Q: The target is a bacteriocin of the lactococcin 972 family, from Alloscardovia omnicolens. Its sequence, possibly just one domain, is: MLISLIPISSASAAEAWPNEGGHWIYGAIFPQAYSNYYHANRCHGSTVAASNKRLRTVDIAPGKWAEAHIWWYEGTAQYYYRVC

The starting antibody Fv is: VH: QVQLQQSGPELVRPGVSVKISCKGSGYNITKQLLHWVKQSHAESLEWIGVIQAKKGLTNYNQKFKDKATMTVDISSSTAYLELARLTSEDSAIYYCARPDRSVDALAYWGQGTLVTVSS VL: DIVMTQTPKFLLVSAGDKVTITCKASQSITEYLTWYQQKPGQSPKLLIYYASNRHTGVPDRFTGSGYGTDFTFTISTVQAEDLAVYFCQQSYPSNATFGGGTKVEIK

In silico complex, binder last:
Amino acid sequence: MLISLIPISSASAAEAWPNEGGHWIYGAIFPQAYSNYYHANRCHGSTVAASNKRLRTVDIAPGKWAEAHIWWYEGTAQYYYRVC
Amino acid sequence: QVQLQQSGPELVRPGVSVKISCKGSGYNITKQLLHWVKQSHAESLEWIGVIQAKKGLTNYNQKFKDKATMTVDISSSTAYLELARLTSEDSAIYYCARPDRSVDALAYWGQGTLVTVSS
Amino acid sequence: DIVMTQTPKFLLVSAGDKVTITCKASQSITEYLTWYQQKPGQSPKLLIYYASNRHTGVPDRFTGSGYGTDFTFTISTVQAEDLAVYFCQQSYPSNATFGGGTKVEIK
């Protein structure tokens, strides 16, 4: 499920606890933008995208972090989490 | 066509600084990161750091943060690597490299600049 | 820092042989592993990114695989022009680290 669209600043970090459960950490710390999602009980994944770059994780087993990052340093990036 | 052209070889004495250049052509330097890599031997590559030209943001390998300074002159599309207080351990080939447009891998490399520190 | 241990250090092979090179990461880097080729007197050339994807123009004989800590690079049928040093590189979040390289020579 695609939930959030967040503009990148030079250094930012955000944290959320989605209604589907789990722990979502996303943001940008030069030179990367990242989207990391942990779910203890469900298959899950994450995605980060900007301009012409996109990285979507494979489906990750419960109890592990899904980790997506791209080398990115300006402009708006989009951050997503999903459950399977 | 993307090209990265580096300055020529440097032969320098211990204790001085050297500043090598990397001129980018065929792309907008403000739209890409630029990385620097040190090659001490044929089988020894070390990442020095990365610079973003538009705002001058940098991230250095901790090993090099007191040795190396990365800068960019946007008007000339030229990046610079300055190496301070040279010792024989700094003798190496230094590369600038740019990521692929769509993936996080270094697709374009300069020809390398040989720095030799005479003892 | 993430240490990349690359083996073997040296291979002497015949044209047509299969070459296998491994990299082990000191901690999981998921799929963030890149392979480079450096021919004598040249700059490194990107071959494989995200562990298994060939960069544009890279011949099919070059393949990569792995996830987590253990990664493999293969040349299925080595050719004379494949004489080079091969490097892995991790790009997991904080710092890029290269493997120690593998020199491949052709008899």

Where is the site?

A: It spans strand residues, including Q32, K53, L55 and E67 through W71, and loop residues, including F30, P31, N52, Y73 and E74. All structures and binding effects here are predicted, not measured. Numbering is sequential along each chain, and residues without a VH or VL label are the target's.

Q: VL A96, in CDR-L3, makes no lasting target contact. What verdict would you give VL A96I?

A: Favourable; predicted binding goes up. The isoleucine reaches W71, probably covering ring surface that alanine is too short to meet. This candidate becomes the parent sequence.

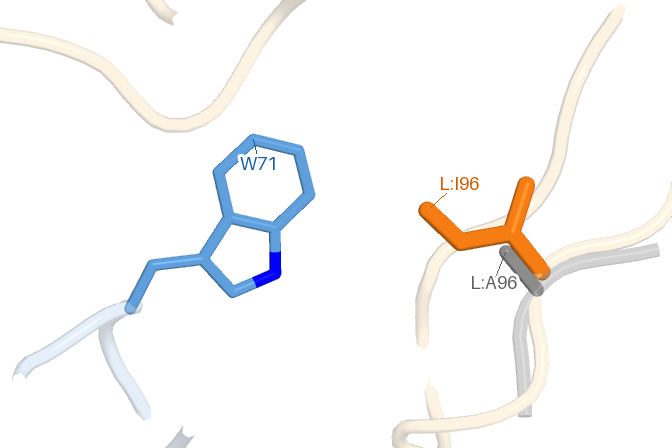
VL A96I beside W71, with the old side chain gray, the new one orange and target residues blue. Here and below, any dashes link polar atoms that lie close in one sampled model; the text follows the consensus of the predictions, so the two can differ.

Q: VH S102, in CDR-H3, grazes N52 and K53. Would VH S102D beat the parent sequence?

A: Probably not; they are predicted to be even. Aspartate hydrogen-bonds to N52, but the cost of shedding water may cancel the gain. The parent sequence stays.

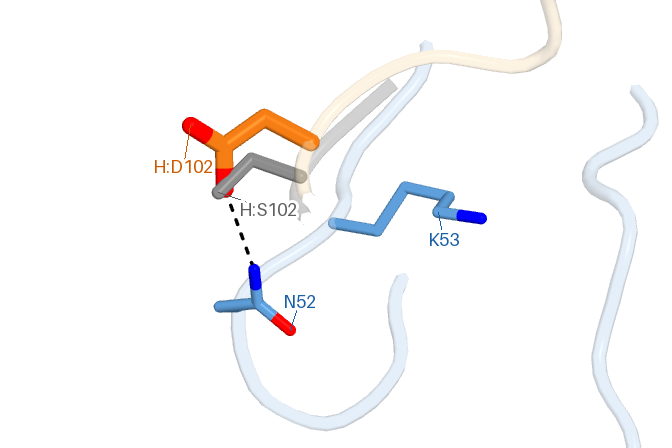
VH S102D near N52 and K53.

Q: VH L33, in CDR-H1, lies against F30, W71 and Y73. VL Y92, in CDR-L3, contacts and hydrogen-bonds to E67, while its backbone bonds to Q32 and H69. How do VH L33V and VL Y92T together change affinity?

A: They are predicted to lower it. Valine loses W71, and threonine only brushes Q32 and H69. Both shorter side chains give up contacts, so either could be responsible.

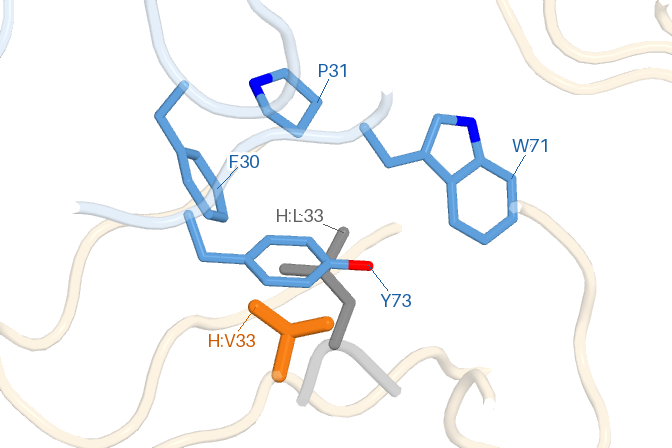
VH L33V with F30, P31, W71 and Y73.

Q: Does VH L33I alone, replacing that leucine among the three aromatic rings, improve recognition?

A: No; predicted recognition is about the same. Isoleucine keeps F30, W71 and Y73, suggesting that hydrophobic bulk matters more here than branching. Leucine stays.

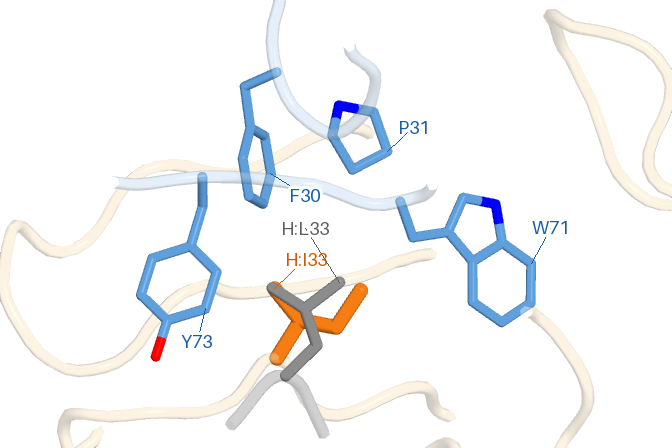
VH L33I with F30, P31, W71 and Y73.

Q: VH R101, in CDR-H3, skims N52 and K53. VL Y32, in CDR-L1, rests on L55 and H69 and hydrogen-bonds to the H69 backbone. How do you rate VH R101E with VL Y32F?

A: Positive for predicted affinity. The glutamate's backbone bonds to N52, while phenylalanine loses the hydrogen bond but adds A68 to its contacts. Removing a positive charge near K53 may help, as may a less polar ring, but the effects cannot be separated. Both join the parent sequence.

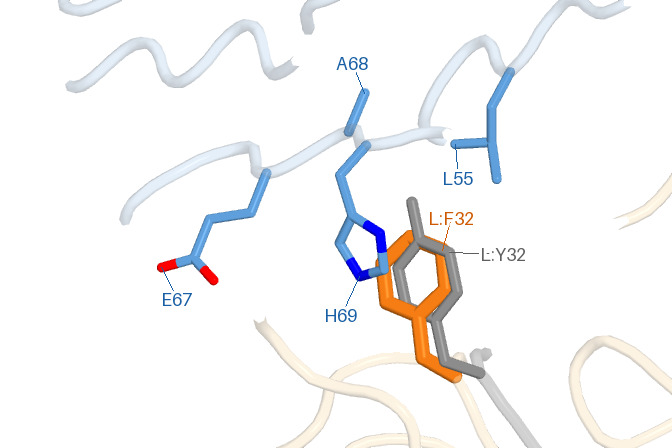
VL Y32F with L55, E67, A68 and H69.

Q: VH D104, in CDR-H3, forms a salt bridge with K53, touches I70 and W71, and hydrogen-bonds to the W71 backbone. Is VH D104T an improvement?

A: No, a large predicted regression. Threonine retains only contact with W71, and VH L33 and VH P99 lose that ring. The carboxylate probably anchors the loop through both charge and hydrogen bonding.

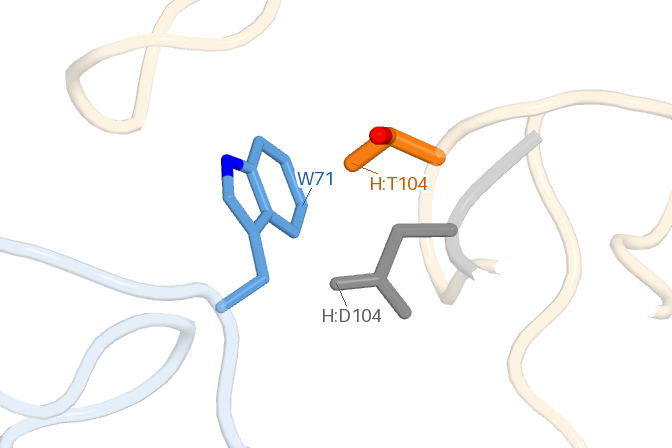
VH D104T beside W71, with the old binder laid onto the new pose.

Q: VL Y50, in CDR-L2, leans on L55, and VL P93, in CDR-L3, just reaches Q32. What is your verdict on VL Y50F with VL P93I?

A: Unfavourable; predicted binding goes down. Phenylalanine keeps L55, and isoleucine only grazes Q32 and W71, while CDR-H1 loses contacts with Y73. Removing proline might loosen CDR-L3 and shift the fit, though neither mutation is isolated.

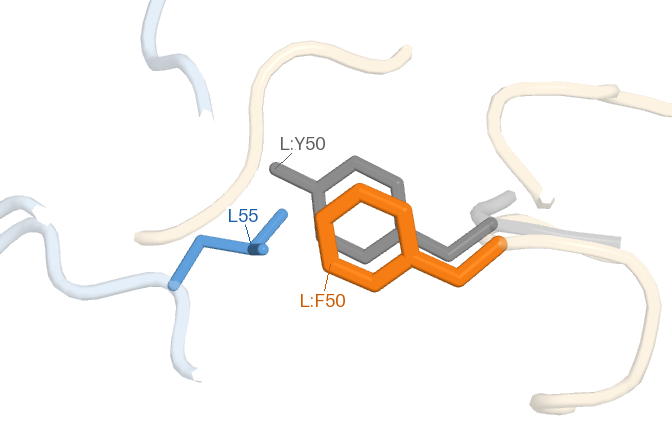
VL Y50F beside L55.

Q: VH L57, in CDR-H2, touches F30, and VL F32 covers L55, A68 and H69. Would VH L57Y with VL F32N beat the parent sequence?

A: It is predicted to fall far short. Tyrosine keeps F30 and adds S9 and S10, but asparagine hardly meets L55 or H69. Losing the ring over this patch is a plausible cause, although the tyrosine may contribute.

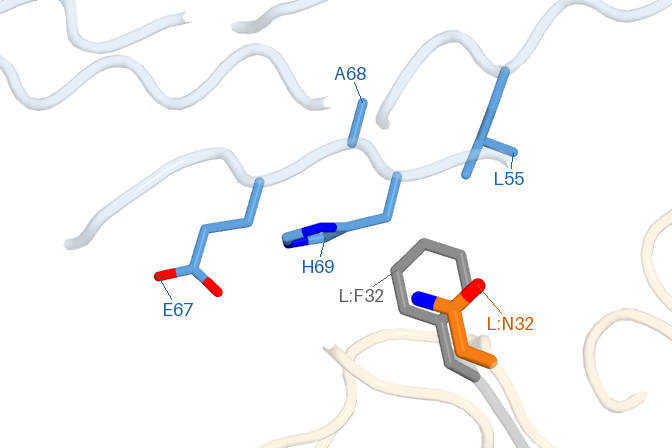
VL F32N with L55, E67, A68 and H69.

Q: VH P99, in CDR-H3, sits against W71, and the backbone of VL S91, in CDR-L3, bonds to Q32 and H69. How do VH P99I and VL S91M change affinity?

A: The prediction is a steep drop. The complex cannot be placed reliably, so there are no new contacts to interpret. Larger side chains might crowd the area around W71.

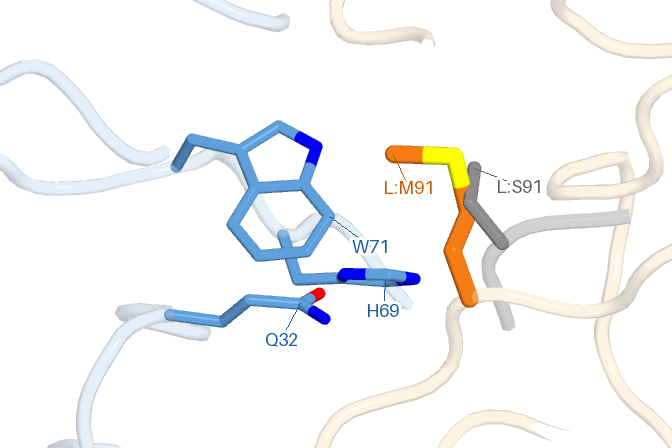
VL S91M with Q32, H69 and W71.

Q: VH S102 sits loosely by N52 and K53, and VL Y92 contacts and bonds to E67. Does VH S102I with VL Y92E improve recognition?

A: No, predicted recognition worsens. Isoleucine remains peripheral, while glutamate loses E67 and only brushes Q32. Repulsion from E67 is possible, and both candidates lacking this tyrosine do worse, though each carries another mutation.

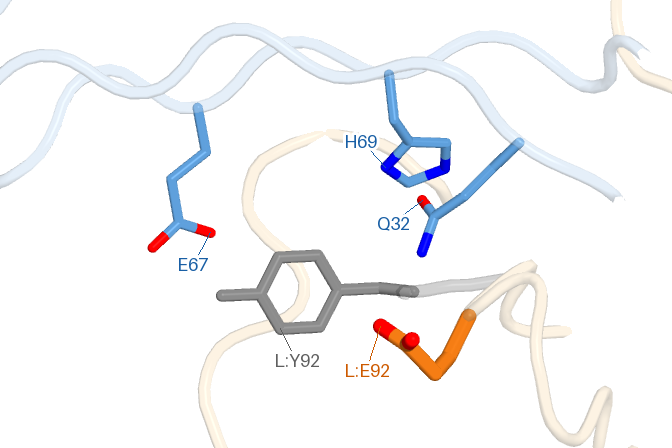
VL Y92E with Q32, E67 and H69.

Q: VL S94, in CDR-L3, lightly touches P31 and Q32. How do you rate VL S94R?

A: Null for predicted affinity. Arginine reaches I29 and Q32 but forms no salt bridge, and restraining its flexible chain may offset the added contact. Serine stays.

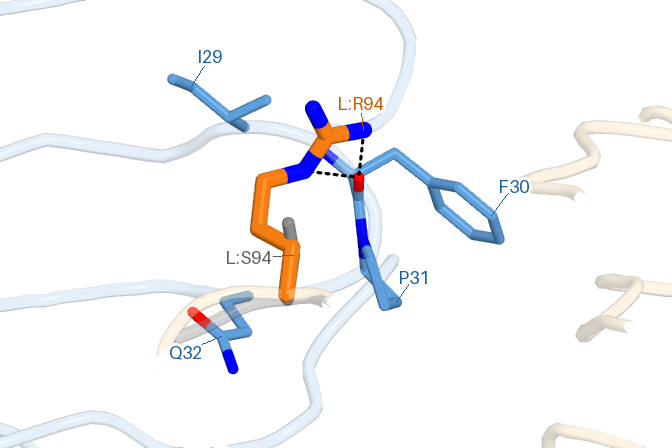
VL S94R with I29, F30, P31 and Q32.

Q: VH V50, in CDR-H2, meets F30 and P31, and VH D104 holds K53, I70 and W71. Is VH V50W with VH D104I an improvement?

A: No, a severe predicted regression, with no dependable binding arrangement. Isoleucine cannot replace the carboxylate's bonds, in keeping with the threonine result, and tryptophan may also be too bulky.

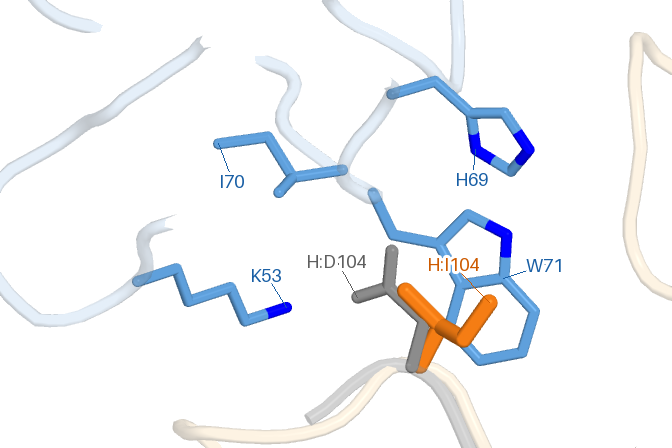
VH D104I with K53, H69, I70 and W71, the variant laid onto the earlier design's pose.

Q: VH P99 adjoins W71, and VL F32 spans L55, A68 and H69. What verdict do VH P99F and VL F32Y get?

A: Strongly unfavourable for predicted binding. The new phenylalanine still meets W71, and tyrosine regains the H69 backbone bond, but VH D104 loses I70 and VH V50 loses P31. Since earlier parent sequences accommodate that tyrosine, replacing the proline is the likelier cause, perhaps by reshaping CDR-H3.

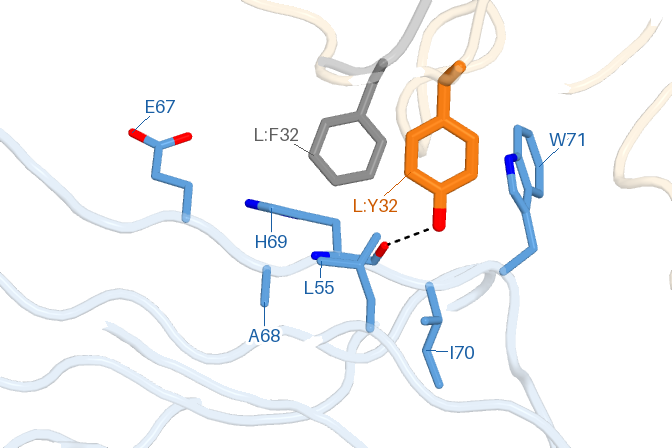
VL F32Y with L55, E67, A68, H69, I70 and W71.

Q: VH L106, in CDR-H3, also lies against W71. Would VH L106I beat the parent sequence?

A: Probably not; it is predicted to fall short. Isoleucine makes no consistent target contact, VH P99 loses W71, and backbone bonds to Y73 disappear. Leucine's shape seems to supply reach that its isomer lacks.

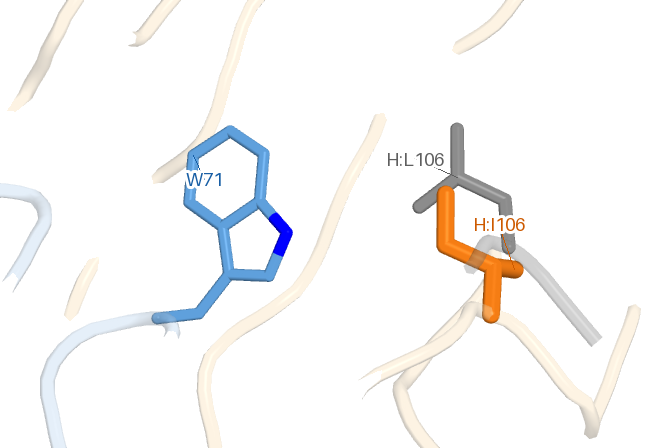
VH L106I near W71.

Q: The backbone of VH K31, in CDR-H1, bonds to Y73, and VH L106 meets W71. How do VH K31M and VH L106A change affinity?

A: They lower it in the predictions. Neither new residue holds a contact, and VH L33 and VH Q52 lose Y73. Alanine probably cannot reach W71 either, while methionine's share is unclear.

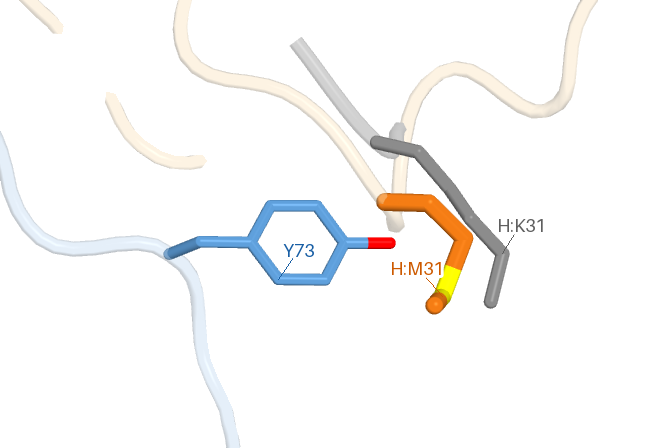
VH K31M near Y73.

Q: VH A105, in CDR-H3, only grazes W71. Does VH A105V improve recognition?

A: No, predicted recognition worsens. Valine gets no firmer hold on W71, while VH Q32 loses its bond to Y73 and VL F32 loses A68. The local contacts offer no clear explanation.

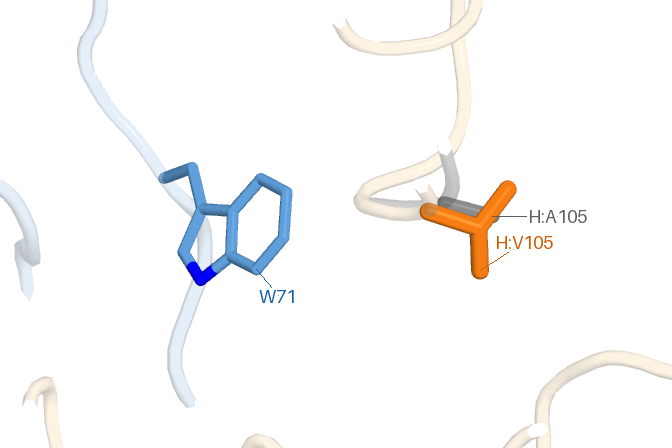
VH A105V near W71.

Q: VH L57 rests on F30, and VL F32 on L55, A68 and H69. How do you rate VH L57D with VL F32V?

A: Negative for predicted affinity. Aspartate still touches F30, but valine scarcely reaches L55, and VL Y50 loses L55 too. A missing ring could again be responsible, as could a charge placed against F30.

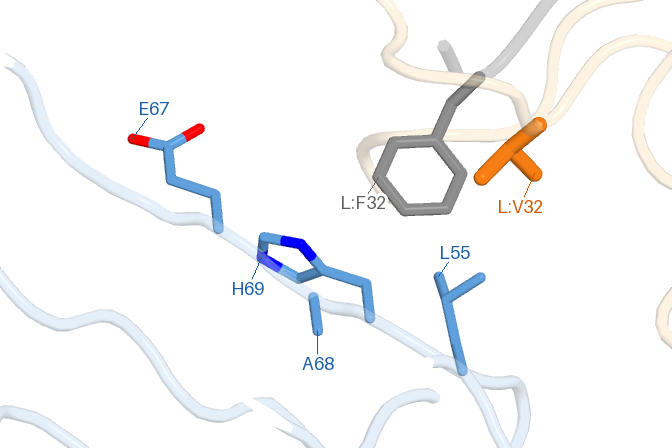
VL F32V with L55, E67, A68 and H69.

Q: Which design is best overall?

A: The one carrying VL A96I, VH R101E and VL Y32F. It is predicted to bind far better than the start, with moderate confidence in the interface: VH: QVQLQQSGPELVRPGVSVKISCKGSGYNITKQLLHWVKQSHAESLEWIGVIQAKKGLTNYNQKFKDKATMTVDISSSTAYLELARLTSEDSAIYYCARPDESVDALAYWGQGTLVTVSS VL: DIVMTQTPKFLLVSAGDKVTITCKASQSITEFLTWYQQKPGQSPKLLIYYASNRHTGVPDRFTGSGYGTDFTFTISTVQAEDLAVYFCQQSYPSNITFGGGTKVEIK

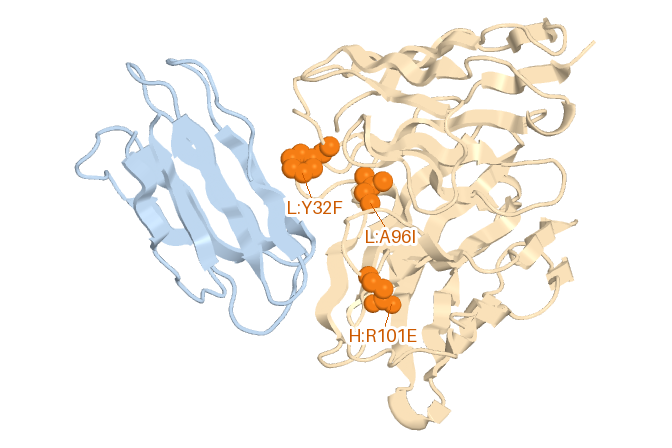
The whole final complex, with the target pale blue, the binder pale orange and side chains that differ from the start as orange spheres.

Q: What does this target want from a binder?

A: The predictions favor a close hydrophobic fit around W71, supplied by VL I96 and VH L106 alongside VH L33, VH H35 and VH P99. Leucine or isoleucine serves at VH 33, which also meets F30 and Y73, whereas VH 106 prefers leucine. The clearest polar requirement is aspartate at VH 104, pairing with K53 and the W71 backbone.

With less certainty, because the evidence comes from paired mutations, they favor an aromatic ring at VL 32 over L55 and H69, tyrosine at VL 92 against E67, and glutamate at VH 101 near K53. The model also retains the salt bridge from VH K54 to E74 and backbone bonds from CDR-H1 to Y73.

They argue against removing the VH 104 carboxylate or enlarging VH A105 and, more tentatively, against replacing VH P99 or adding bulk at VH 50 or VL 91. Extra peripheral contacts at VH 102 or VL 94 bring no predicted gain.